Fitting a helical minibinder to a YheU family protein

The target, a YheU family protein from Gammaproteobacteria, offers a chemically mixed site. Valines, leucines and a tyrosine lie among loops with exposed backbone groups and several acidic side chains. A binder has to cover the greasy parts without stranding polar groups away from water.

Target sequence: MDDSAPLHPVRVPPEALSSEALEQLIEEFVTREGTDYGGMDFPLASKTADVLNQLRSGDAIIVYDPSEQSVNIVTRRVADQILPD

Starting binder, 71 residues: SPEKDLQDILNLIRGFFKAVEKGDELLAEILFQAILYYFRVSKLLKKSRKIVSKMVEIVKRKYPEFKKRLQ

Backbone model:
Amino acid sequence: MDDSAPLHPVRVPPEALSSEALEQLIEEFVTREGTDYGGMDFPLASKTADVLNQLRSGDAIIVYDPSEQSVNIVTRRVADQILPD
Amino acid sequence: SPEKDLQDILNLIRGFFKAVEKGDELLAEILFQAILYYFRVSKLLKKSRKIVSKMVEIVKRKYPEFKKRLQ
Repeated sequence: MDDSAPLHPVRVPPEALSSEALEQLIEEFVTREGTDYGGMDFPLASKTADVLNQLRSGDAIIVYDPSEQSVNIVTRRVADQILPD
Repeated sequence: SPEKDLQDILNLIRGFFKAVEKGDELLAEILFQAILYYFRVSKLLKKSRKIVSKMVEIVKRKYPEFKKRLQ
């Protein structure tokens, strides 16, 4: 048995990030997820603003997953299911 | 709880060094900023000076543009 404790995801508060890092993260997320919306052509800036508003309201959560070595944006409900507390 | 905060910080630190090794600059930047945030809110920043200094040295060497944004 590996003596390491199981790796668990960590919430990254949006206020911890510089505006540049936060905007870049949101843009990568929107670009990656936007191809799954059935082809409606929404402006990138509008999608980015929506995600930013959701992060500021707490409806969306930034989560770092150490087992996947990735940062994702998920809903608060999903975050509650995957974060240890 | 201090134990949970420490575990979160350790997971972020391990991730930072792995991101640097992979050359994933954005992930390294996000994790570094998250580490600083958590040290600050947990009031552990004074005890974290050695590890933070080590991370800054790596950033200065590998990611000059990232270091500018930390100022």

The binder meets this surface mainly through helices 1 and 2. All structures and outcomes here come from computation, with no assay behind them. Each step is compared with the parent sequence, the best design up to that point.

Step 1 is N11L+Y38A, which the model suggests leaves affinity far lower. In the parent, binder Asn11 hydrogen-bonds to the backbone of target His8, while binder Tyr38 bonds to the backbone of target Arg11 and rests against Pro13. Neither new side chain can make such bonds. The variant has no reliable bound structure, so the blame cannot be divided.

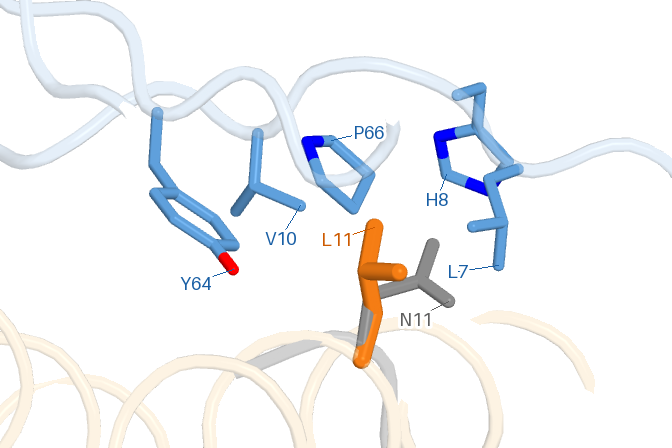
N11L, overlaid on the earlier pose near target His8 and Val10, with the old side chain gray, the new one orange and target residues blue. These views use one predicted model apiece and draw its polar contacts as dashes; a bond that most other predictions lack is treated as absent in the text.

With R14Y+Q33L in step 2, predicted binding is about the same. Binder position 14 trades a glancing contact with target Leu7 for one with Gln69. On helix 2, Leu33 still meets target Leu17 but gives up glutamine's hydrogen bonds to Ser18. New packing between binder Leu26 and target Ala21 may compensate. The parent stays.

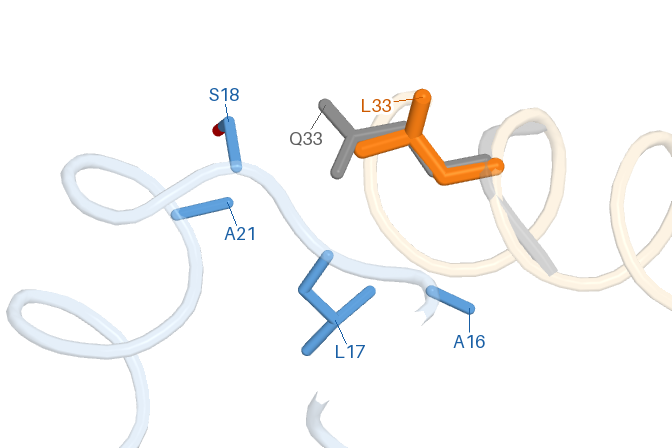
Q33L beside target Leu17 and Ser18.

Step 3, N11L+Q33E, ranks better than the parent in the prediction. Binder Leu11 exchanges a backbone hydrogen bond for packing against target His8 and Val10. Binder Glu33 keeps the bonds to target Ser18, and its carboxylate is a good acceptor for both a backbone NH and a hydroxyl. Either substitution could be responsible, and both are carried forward.

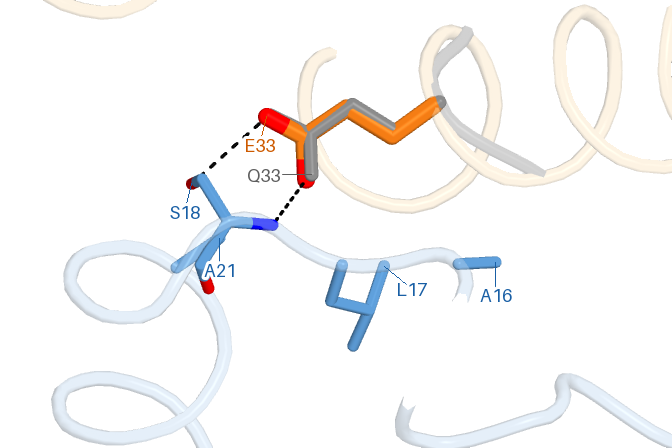
Q33E beside target Leu17 and Ser18.

Step 4, A19Q+L31R, brings a large predicted loss of affinity. Binder Ala19 only grazes target Gln69 in the parent, whereas Leu31 on helix 2 lies against target Tyr64. Burying arginine's charge there is plausibly costly, though there is no dependable pose to confirm it.

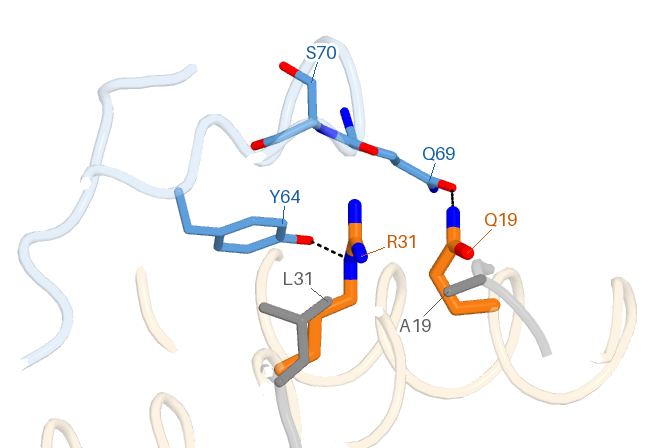
A19Q+L31R near target Tyr64, Gln69 and Ser70.

In step 5, L12Y+R69Q weakens the modelled association. Binder Tyr12 keeps leucine's contacts with target Val10 and Tyr64, adds Val12 and bonds to the Arg11 backbone. But binder Ala34 and Tyr38 lose their contacts with those last two residues, suggesting that the ring displaces its neighbours. On helix 4, Gln69 also loses arginine's contact with target Glu20.

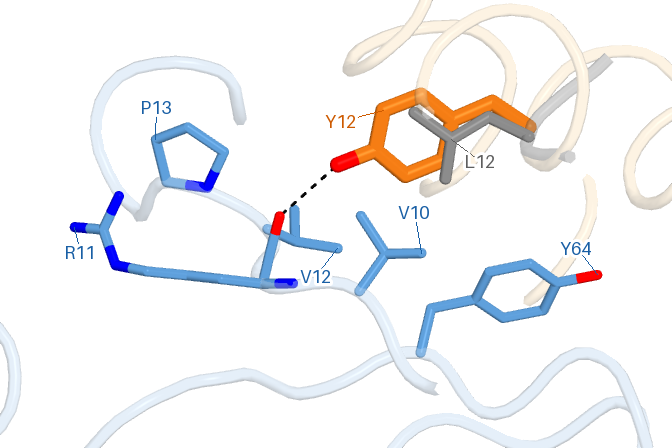
L12Y among target Val10, Arg11, Val12 and Tyr64.

Step 6, A19S+Y37F, is expected to leave binding essentially unchanged. Binder Ser19 still just brushes target Gln69. Phe37 on helix 2 covers target Pro13, Glu15 and Ala16 as tyrosine does, so the hydroxyl appears dispensable. Neither substitution is kept.

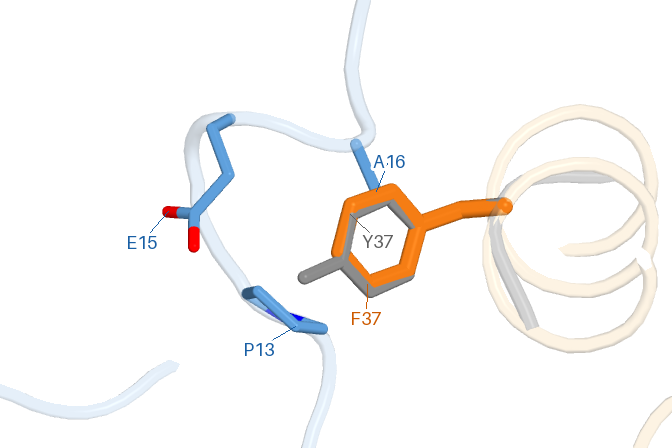
Y37F beside target Pro13, Glu15 and Ala16.

For step 7, Y37T+R69Q, the model suggests much lower affinity. No trustworthy complex emerges. Threonine is probably too short to cover the patch around target Pro13, and its branching suits helices poorly. Removing binder Arg69 from beside target Glu20 may contribute too.

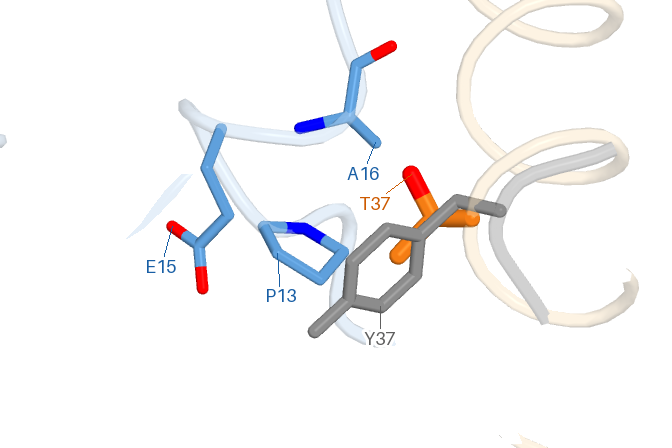
Y37T, overlaid on the earlier pose near target Pro13, Glu15 and Ala16.

With L12W+E33Y in step 8, computed binding is far weaker, and the binder's placement is uncertain. Tryptophan may overfill the space by target Val10 and Tyr64, while tyrosine replaces the compact carboxylate that holds target Ser18.

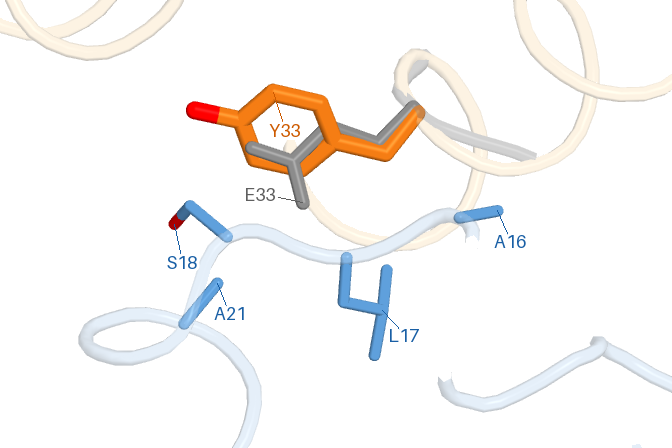
E33Y near target Leu17 and Ser18.

Step 9, L12W+E33G, is predicted to be far worse than the parent. Binder Trp12 meets target Val10 but no longer Tyr64, and binder Gly33 loses the hold on target Leu17 and Ser18. The binder's Ala34 and Tyr38 lose contacts too, as with tyrosine at position 12, which again suggests crowding.

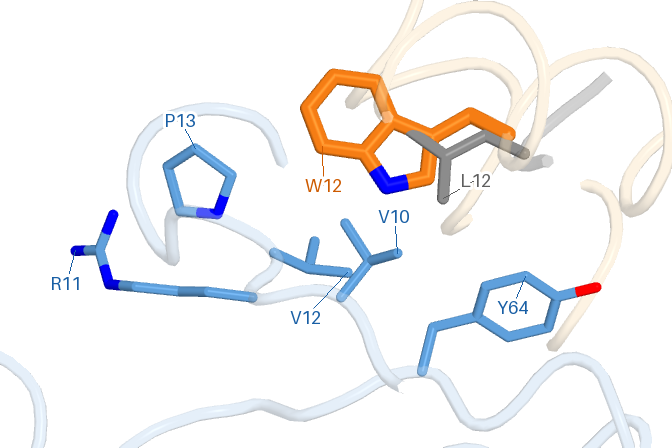
L12W among target Val10, Arg11, Val12 and Tyr64.

Step 10, K4R+R49Y, gives a predicted gain in affinity. Early in helix 1, Lys4 only skims target Pro84 and Asp85, whereas Arg4 settles against Pro84, perhaps helped by its broad, flat guanidinium group. Binder position 49, in a loop, has no lasting target contact before or after, so contacts cannot explain any part it plays. Both substitutions join the parent sequence.

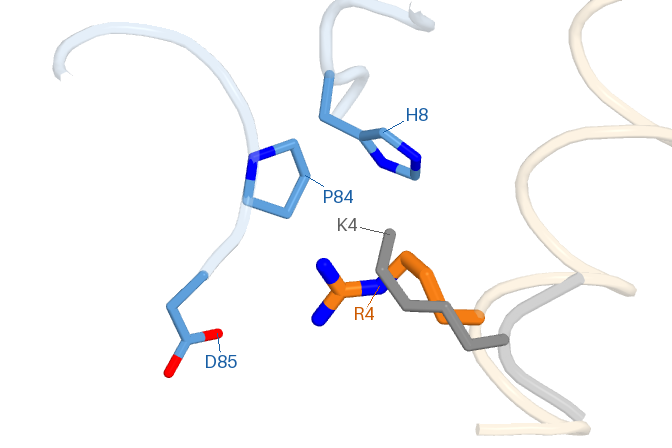
K4R near target His8, Pro84 and Asp85.

In step 11, Q7E+E29R weakens the computed association. Binder Glu7 packs more closely against target His8. Arg29 on helix 2 keeps target Ala21 and adds a hydrogen bond to Ser18 and a salt bridge to Glu20. The interface looks richer, so the contacts do not explain the decline.

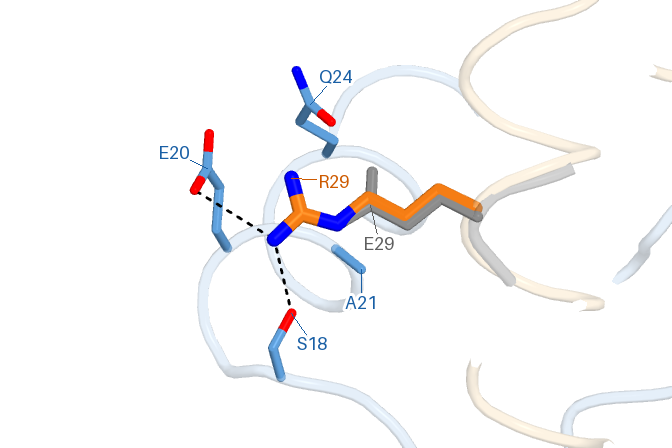
E29R near target Ser18, Glu20 and Ala21.

Step 12, D8N+E25A, is expected to weaken binding greatly, and yields no convincing pose. In the parent, binder Asp8 hydrogen-bonds to target His8 and lies against Val10, while binder Glu25 has no steady partner. Asparagine has aspartate's shape without its charge, so that charge may matter, although E25A could act indirectly.

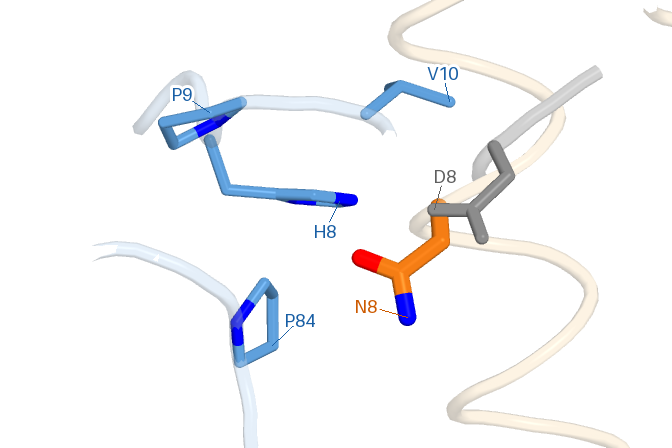
D8N, overlaid on the earlier pose near target His8 and Val10.

For step 13, A19S+E33A, the model suggests lower affinity. Binder Ala33 still touches target Leu17 but loses the hydrogen bonds to Ser18. Binder Ser19 remains peripheral and is tolerated in step 6, making the loss of glutamate the likelier cause.

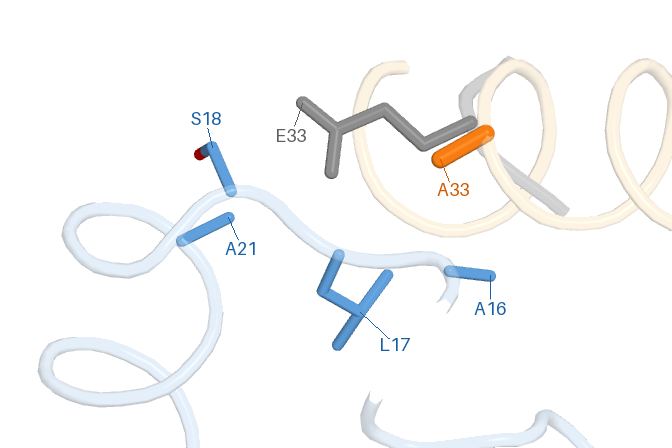
E33A beside target Leu17 and Ser18.

With Q7E+K50E in step 14, predicted binding is far weaker, with no well-defined complex. In the parent, binder Gln7 hardly reaches target His8, and Lys50 on helix 4 has no stable target contact. Both substitutions make the binder more negative, so repulsion from this acidic target is one possibility.

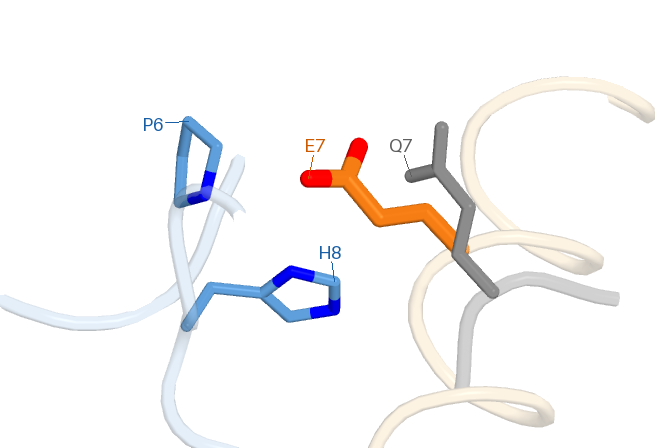
Q7E, overlaid on the earlier pose near target Pro6 and His8.

Step 15, Q7E+A19G, ranks worse in the prediction. Binder Glu7 again lies against target His8, while binder Gly19 loses a faint contact with target Gln69 and may loosen helix 1. Binder Glu29 also leaves target Ala21. Q7E has now fared poorly with different partners, which casts suspicion on it without isolating it.

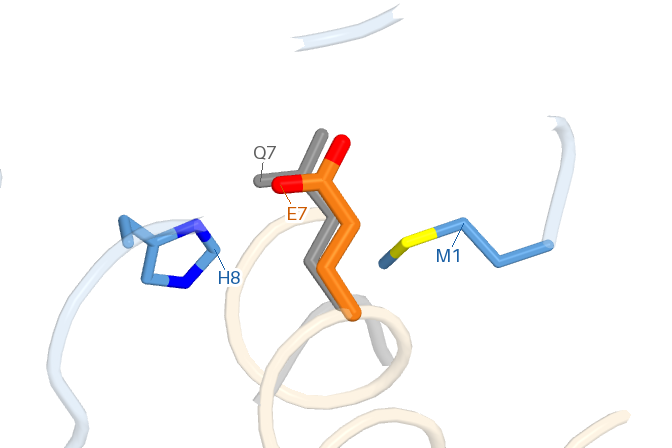
Q7E near target Met1 and His8.

Step 16, L31F+E33K, brings a large computed loss of affinity. Binder Phe31 reaches target Tyr64 and Val71, but the binder's Leu12 and Leu27 both lose Tyr64, as though pushed aside by the ring. Binder Lys33 retains target Leu17 without bonding to Ser18, consistent with an ammonium group's inability to accept hydrogen bonds.

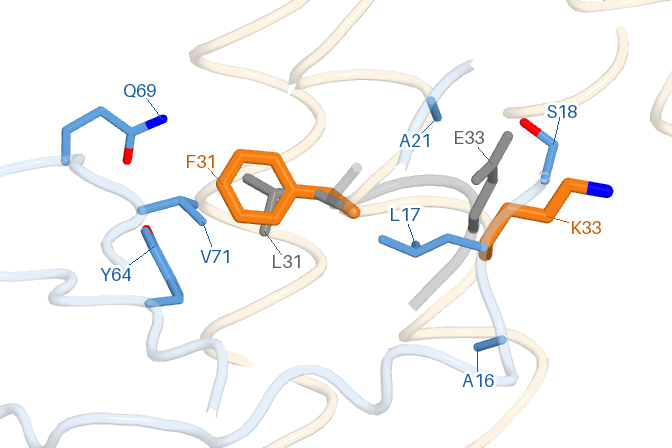
L31F+E33K near target Leu17, Ser18, Tyr64 and Val71.

In step 17, R4K+L11Q sharply weakens the modelled association. In the parent, binder Leu11 nestles among target Leu7, His8, Val10 and Pro66. Glutamine keeps only Leu7 and His8, probably because its amide suits this greasy patch poorly. Binder Lys4 still meets target Pro84 and bonds to the Asp85 backbone, so the lost contacts point toward position 11, though they do not prove it.

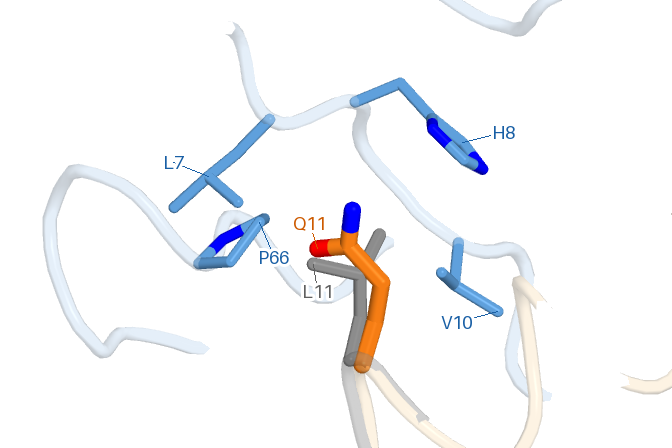
L11Q among target Leu7, His8, Val10 and Pro66.

The best design overall is the one from step 10, carrying K4R+N11L+Q33E+R49Y. It is predicted to bind far better than the start, with a confidently modelled interface.

Final sequence: SPERDLQDILLLIRGFFKAVEKGDELLAEILFEAILYYFRVSKLLKKSYKIVSKMVEIVKRKYPEFKKRLQ

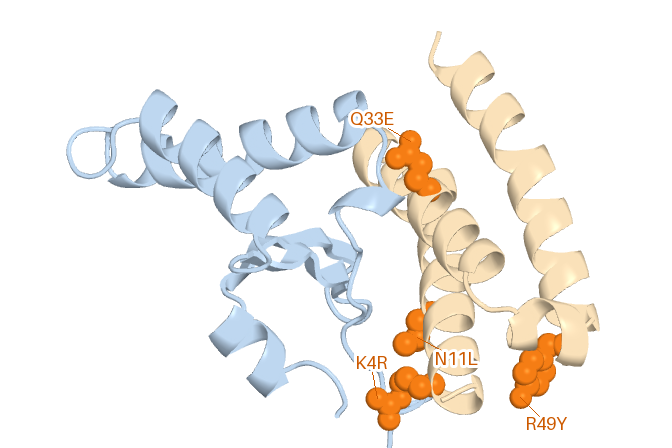
The final complex, with the target pale blue, the binder pale orange and side chains that differ from the start as orange spheres.

On binder helix 1, the predictions favor leucines at 11 and 12 around target Val10, Asp8 to pair with target His8, and possibly Arg4 against target Pro84. On helix 2, they favor Leu31 against target Tyr64, Glu33 at target Ser18, an aromatic ring at 37 over target Pro13, and Tyr38 reaching the target's Arg11 backbone. The binder's Leu26, Leu27, Ile30 and Ala34 supply further packing but are untested.

Because substitutions come in pairs, each preference is an inference. The predictions argue against large rings at binder positions 12 and 31, charge at 31, a polar residue at 11, small side chains at 37 or 38, tiny, aromatic or positive ones at 33, and added acids at 7 or 50. They favor side chains that fill the available space while leaving their neighbours' contacts intact.